Interviewer: The target is a TlpA family protein disulfide reductase from Ottowia sp.: MLPSLSFSQHDIKTWRQSSSMPPLKATDLNGREWNLADLKGQSVLLNFWATWCAPCKEEMPTLQTLHELGEADLVLLTVNVRESMPHVQRYARSTGLTLPILPDPKGVIAKAWGIVVYPSTLLIDTTGTPRQIVTGAVDWSGSEALGWLRALRQPAR

The starting binder is an antibody Fv, numbered sequentially along each chain: VH: QVQLQQPGAELVKPGASVKLSCKASGYTFTKYFMHWVKQRPGRGLEWIGRIYVGLDYTAYNEKFKSKATLTVDKPSSTAYMALSSLTSADSAVYYCARLAEFLAYLKEYWGQGTTLTVSS VL: QAVVTQESALTTSPGETVTLTCRSSTGADLPGVSVNWVQEKPDHLFTGLIGGTSNRIPGVPARFSGSLIGDKAALTITGGQTEDEAIYFCALRIPPLWVFGGGTKLTVL

What is the site like?

Designer: It includes the target's helical residues P61, Q64, T65, E68, L69, T95 and L146, and loop residues such as E71, G96, T98, D139 and S141. The starting design has no reliable pose. All structures and outcomes here are computed, not measured.

Interviewer: Is heavy-chain A104G worth making?

Designer: Probably, yes: a gain in binding is predicted, and it becomes the working design. The complex now has a credible pose, though the glycine makes no lasting contact. Perhaps losing the methyl group lets CDR-H3 bend differently.

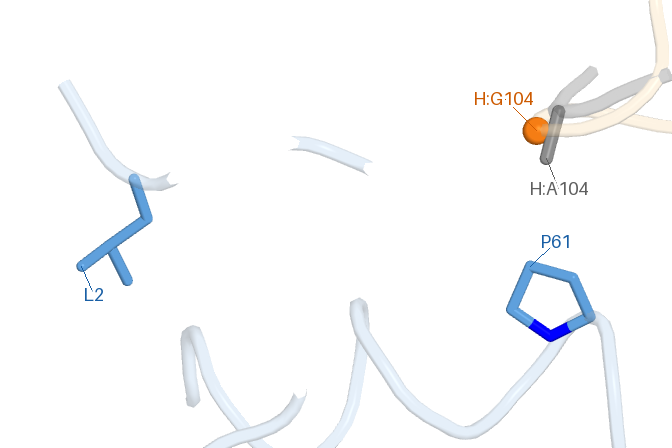
Heavy-chain A104G near target L2 and P61, with the old side chain gray, the new one orange and target residues blue. Here and below, any dashes link polar atoms that lie close in one sampled model; a bond that most other predictions lack is treated as absent in the text.

Interviewer: Is heavy-chain R50Y/Y57R predicted to bind more strongly?

Designer: No, it appears to bind far more weakly, with no dependable pose. In CDR-H2, R50 was hydrogen-bonding to the backbone of target E68, while Y57 lay against target L69 and E71 and hydrogen-bonded to the latter. Either loss could matter.

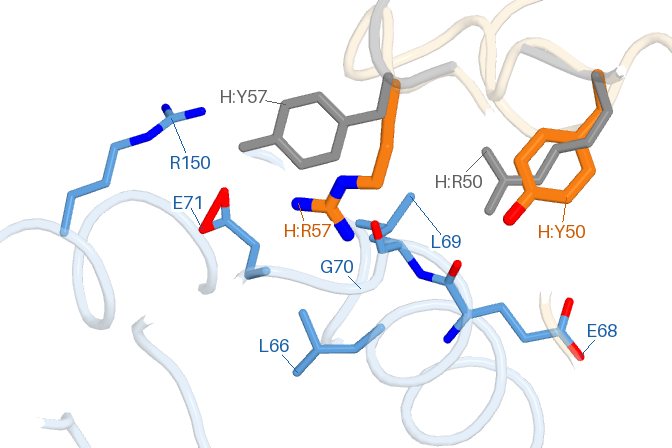
Heavy-chain R50Y/Y57R laid onto the earlier pose, near target E68, L69 and E71.

Interviewer: Should heavy-chain G104S with light-chain I94V keep, gain or lose binding?

Designer: It is likely to lose a great deal, and the pose becomes uncertain. Neither original residue held a steady contact. A need for glycine in CDR-H3 would fit, but the CDR-L3 mutation could equally be responsible.

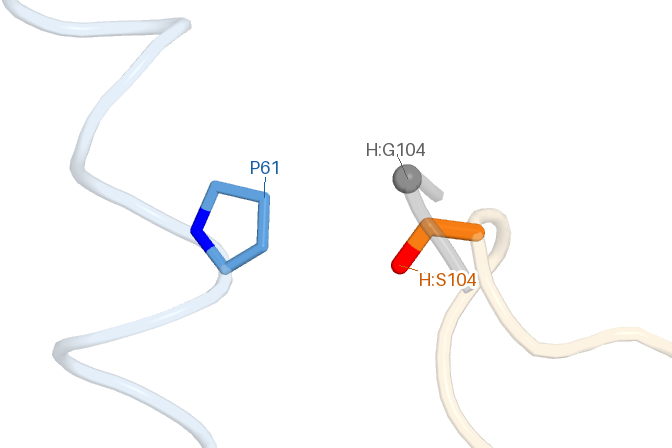
Heavy-chain G104S near target P61.

Interviewer: Is light-chain G52L deleterious?

Designer: No, it is predicted to be advantageous, and we keep it. This CDR-L2 glycine only grazed target R93 and G96, whereas leucine has a nonpolar side chain to rest against target T95. Heavy-chain R50 also gains a salt bridge to target E68.

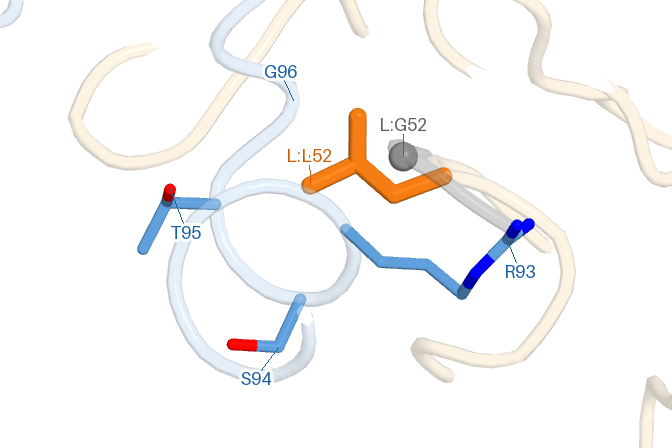
Light-chain G52L beside target R93, T95 and G96.

Interviewer: Would heavy-chain G54K/L99Q be worthwhile?

Designer: Probably not; binding is predicted to fall sharply, and no clear pose emerges. Neither G54 in CDR-H2 nor L99 in CDR-H3 had a stable hold on the target, so lost contacts don't explain it.

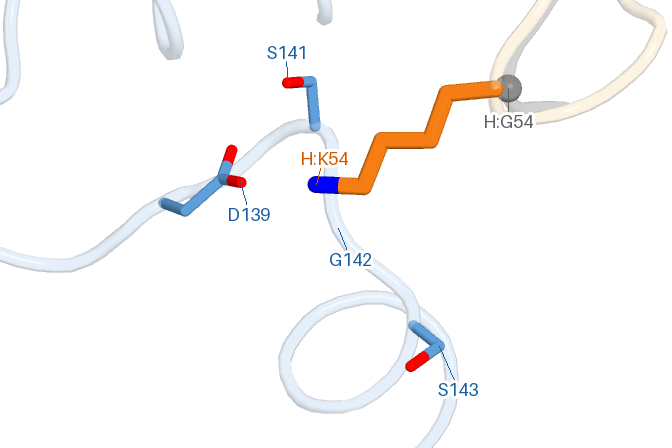
Heavy-chain G54K laid onto the earlier pose, near target D139 and S141.

Interviewer: Does the model favor light-chain L52R?

Designer: No, it appears to bind much more weakly. The pose shifts, arginine lies against target G96 instead of T95, and heavy-chain Y105 leaves target P61. A long, charged side chain seems a poor substitute for leucine here, so leucine stays.

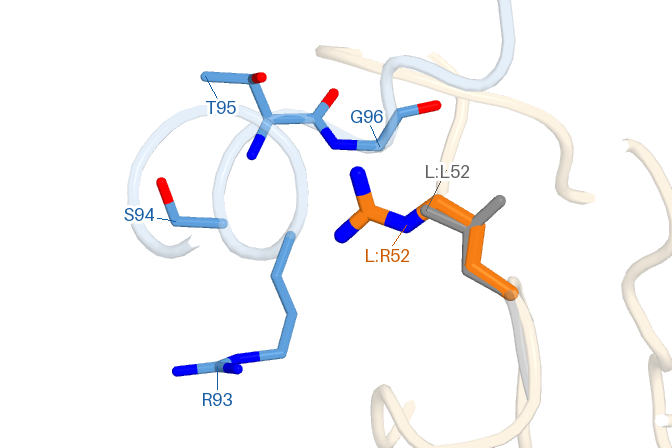
Light-chain L52R near target R93, T95 and G96, with the old binder laid onto the new pose.

Interviewer: What is expected of heavy-chain V53P/G54K/E101P with light-chain L97Y?

Designer: It is likely to gain binding, and all four carry forward. Heavy-chain K54 forms a salt bridge with target D139 and a hydrogen bond to S141. In CDR-H3, E101P removes a negative charge that sat close to target E68, plausibly relieving repulsion. Heavy-chain P53 and light-chain Y97 make no consistent contact.

The pose shifts too. Heavy-chain F33 meets target E68, L55 meets target G142, and R50 trades its salt bridge for a hydrogen bond to the target's L69 backbone. Heavy-chain F102 and Y105 lose packing on target T65 and P61, respectively. No single mutation can take the credit, especially as G54K was also in an unfavorable pair.

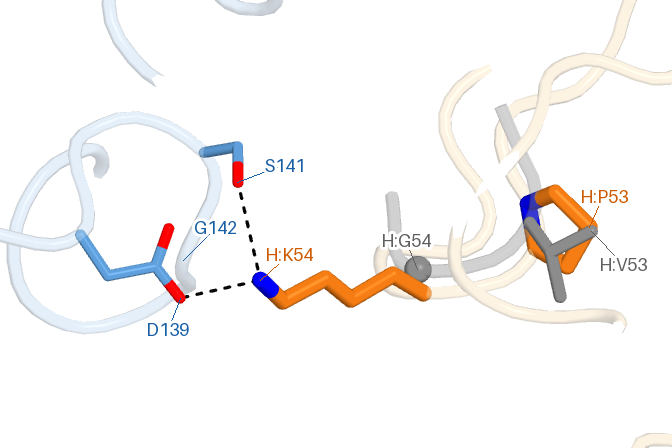
Heavy-chain V53P/G54K beside target D139, S141 and G142.

Interviewer: Is heavy-chain F33L/Y52Q with light-chain N55R/P95F harmful?

Designer: Yes, severely, in the prediction, and the binder docks differently. Heavy-chain F33 in CDR-H1 covered target T65, E68 and L69; leucine retains only L69. Heavy-chain Y52 covered target T65, L69 and S141, hydrogen-bonding to the last; glutamine rests on target G70.

Light-chain position 95 moves from target H67 and E68 to the patch that tyrosine occupied, while light-chain R55 just brushes the target's tail. Losing both heavy-chain rings is a plausible cause, but it isn't isolated.

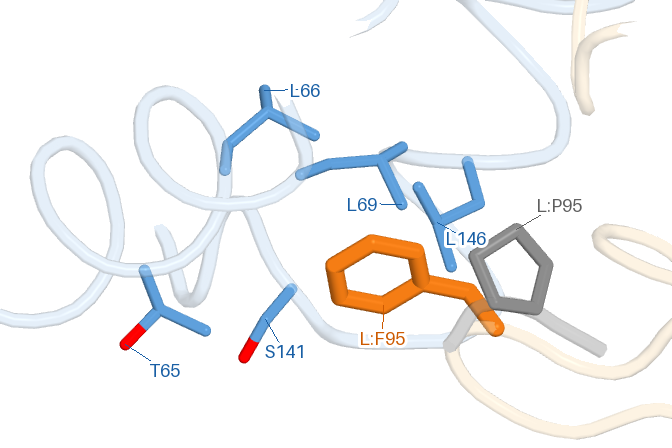
Light-chain P95F near target T65, L69, S141 and L146, with the old binder laid onto the new pose.

Interviewer: Is heavy-chain L99Q/Y105G/E108D with light-chain Y97L worth it?

Designer: Probably not; a steep drop in binding is predicted, without a trustworthy pose. Heavy-chain Y105 only skimmed target T95, and the others had no regular contact. They may support the loops' shapes, but the contacts give no answer.

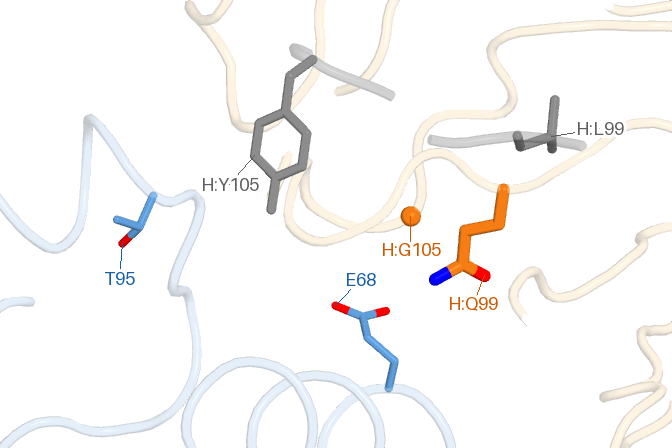
Heavy-chain L99Q/Y105G laid onto the earlier pose, near target E68 and T95.

Interviewer: Is heavy-chain L99Q/A100S predicted to bind more tightly?

Designer: Yes, it appears to, and it becomes the working design. Glutamine's amide hydrogen-bonds to target E68, which leucine cannot do, while the serine makes no steady contact. Heavy-chain P101 gains packing on target T65 and a backbone hydrogen bond to Q64.

In exchange, heavy-chain Y52 loses its bond to target S141, and light-chain L52 and P95 leave target G96 and H67, respectively. L99Q was in two unfavorable variants, so its value probably depends on its surroundings.

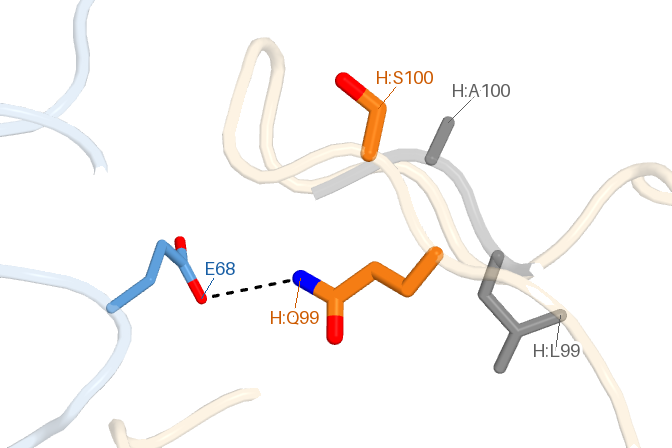
Heavy-chain L99Q/A100S near target E68.

Interviewer: Would heavy-chain F33W/Y57F/L103V with light-chain P95E keep, gain or lose binding?

Designer: A heavy loss is likely, with no convincing pose. Tryptophan may crowd target T65, E68 and L69, and phenylalanine lacks the hydroxyl that bonded to target E71. Valine replaces a leucine that packed and backbone-bonded with target G96. Glutamate brings a like charge to where proline touched target E68. Any of these could contribute.

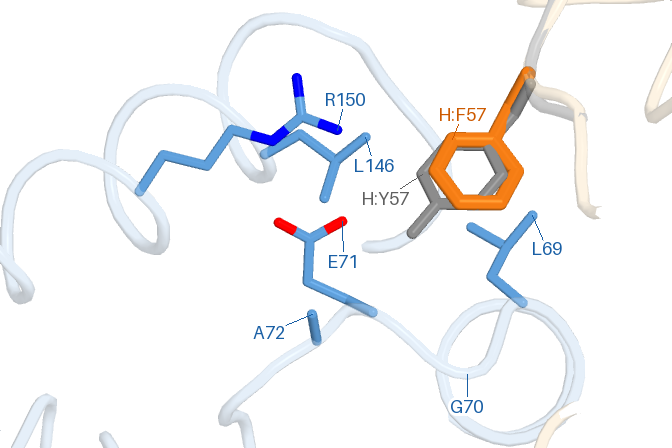
Heavy-chain Y57F laid onto the earlier pose, near target L69, E71 and L146.

Interviewer: Does heavy-chain K107L hurt binding?

Designer: No, it is predicted to help, and we carry it forward. Neither residue engages the target, so the effect is presumably indirect, through CDR-H3. Heavy-chain Y52 regains its bond to target S141, and heavy-chain P101 settles against target E68 while losing its bond to Q64. Heavy-chain F102 comes away from target Q64 and G96.

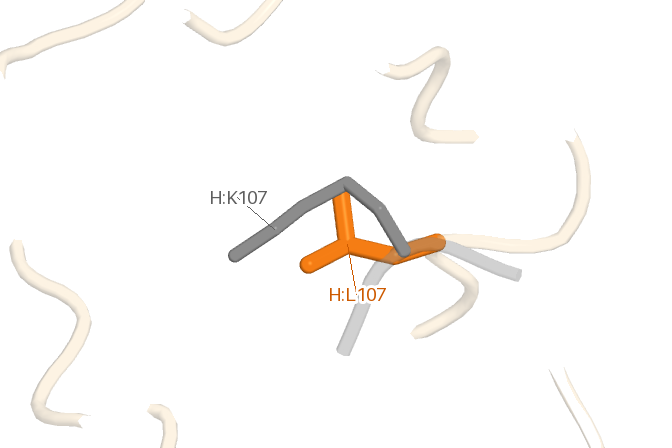
Heavy-chain K107L, with no target residue close enough to draw.

Interviewer: Is light-chain R93K worth making?

Designer: Not for binding; little change is expected, so arginine stays. Lysine preserves this CDR-L3 position's packing and salt bridge with target E68. The hydrogen bond to target T98 goes, as does light-chain P96's contact with target G70, suggesting that the charge pair matters more than either.

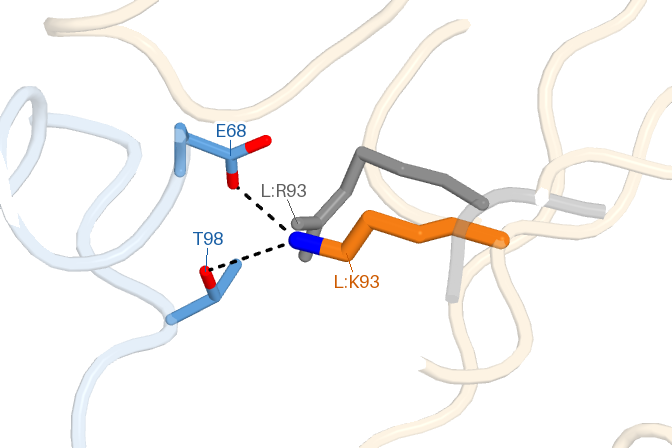
Light-chain R93K beside target E68 and T98.

Interviewer: Is heavy-chain Y57F alone predicted to bind more strongly?

Designer: No, it appears far weaker. The ring still lies on target L69 and L146, but its packing and hydrogen bond with E71 disappear. Heavy-chain L55 also slides from target G142 and S143 to L146. Only a hydroxyl has been removed, so its bond to the carboxylate looks important.

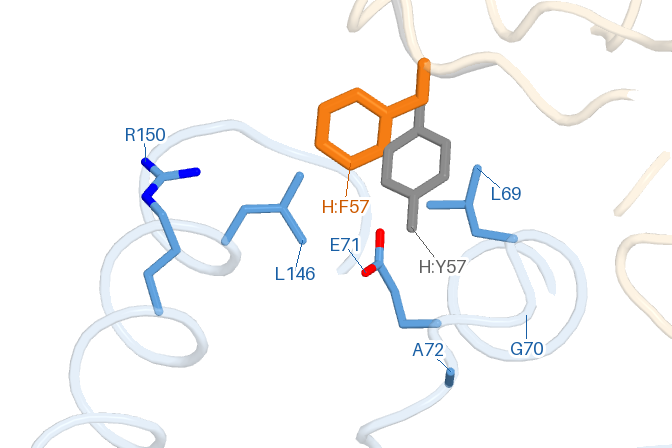
Heavy-chain Y57F among target L69, E71 and L146.

Interviewer: What should happen to binding with heavy-chain Y52T?

Designer: Much of it is likely to be lost, and the model finds no reliable pose. Tyrosine spanned target T65 and L69 and hydrogen-bonded to S141. Threonine also has a hydroxyl, but is probably too short to cover that surface.

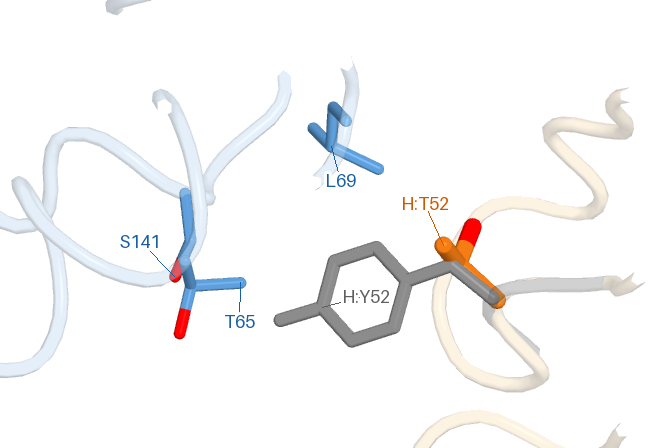
Heavy-chain Y52T laid onto the earlier pose, near target T65, L69 and S141.

Interviewer: Is heavy-chain F102M deleterious?

Designer: Yes, it is predicted to weaken binding. Methionine keeps the contact with target P61 and adds T95, but the backbone hydrogen bond to target T65 goes, and heavy-chain R50 stops packing against target L69. The rigid ring may position the loop better than a flexible chain.

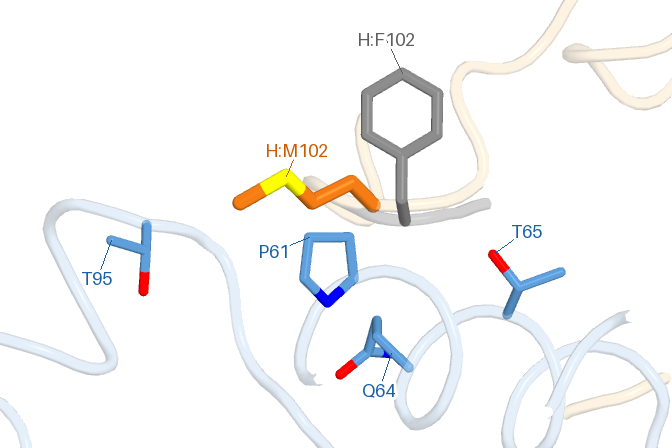
Heavy-chain F102M near target P61, T65 and T95.

Interviewer: Would heavy-chain P101I pay off?

Designer: Probably not; binding is predicted to fall. Proline nestled against target T65 and E68, whereas isoleucine only grazes target Q64, T65 and G96. Heavy-chain F102 gains a backbone bond to target G96, but heavy-chain R50 and light-chain P96 lose packing on target L69 and G70, respectively. Proline's constrained backbone may hold a shape that suits this helix.

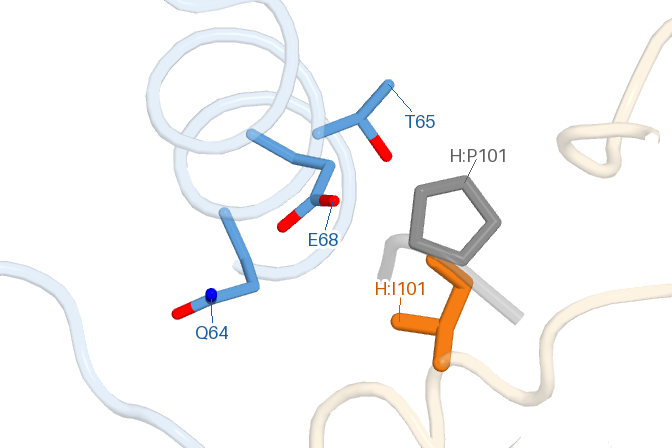
Heavy-chain P101I near target Q64, T65 and E68.

Interviewer: Which design comes out best overall?

Designer: The one carrying heavy-chain V53P/G54K/L99Q/A100S/E101P/A104G/K107L and light-chain G52L/L97Y. It has a confident modelled interface and is predicted to bind far better than the start: VH: QVQLQQPGAELVKPGASVKLSCKASGYTFTKYFMHWVKQRPGRGLEWIGRIYPKLDYTAYNEKFKSKATLTVDKPSSTAYMALSSLTSADSAVYYCARQSPFLGYLLEYWGQGTTLTVSS VL: QAVVTQESALTTSPGETVTLTCRSSTGADLPGVSVNWVQEKPDHLFTGLIGLTSNRIPGVPARFSGSLIGDKAALTITGGQTEDEAIYFCALRIPPYWVFGGGTKLTVL

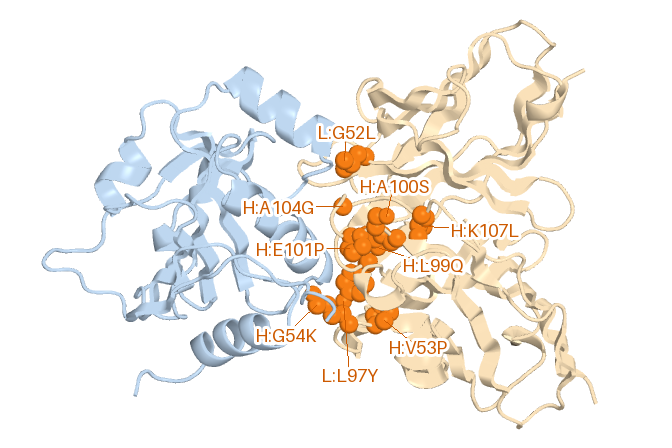
The whole final complex, with the target pale blue, the binder pale orange and side chains that differ from the start as orange spheres.

Interviewer: What does this target want from a binder?

Designer: The predictions favor aromatic cover over target T65, E68 and L69, supplied by heavy-chain F33, Y52 and Y57. The tyrosines also bond to target S141 and E71, respectively. Around target E68, they favor positive or hydrogen-bonding partners: arginine or lysine at light-chain 93, and heavy-chain R50 and Q99. Heavy-chain K54 pairs with target D139, though its benefit is never isolated.

They also favor proline at heavy-chain 101, phenylalanine at heavy-chain 102 against target P61, and leucine at light-chain 52, which ends up against target G96 and T98. Heavy-chain G104 and L107 appear to help without steady contacts.

They argue against shortening heavy-chain Y52, removing heavy-chain Y57's hydroxyl or putting arginine at light-chain 52. Acidic residues beside target E68 also look unfavorable, although that evidence comes only from combined mutations.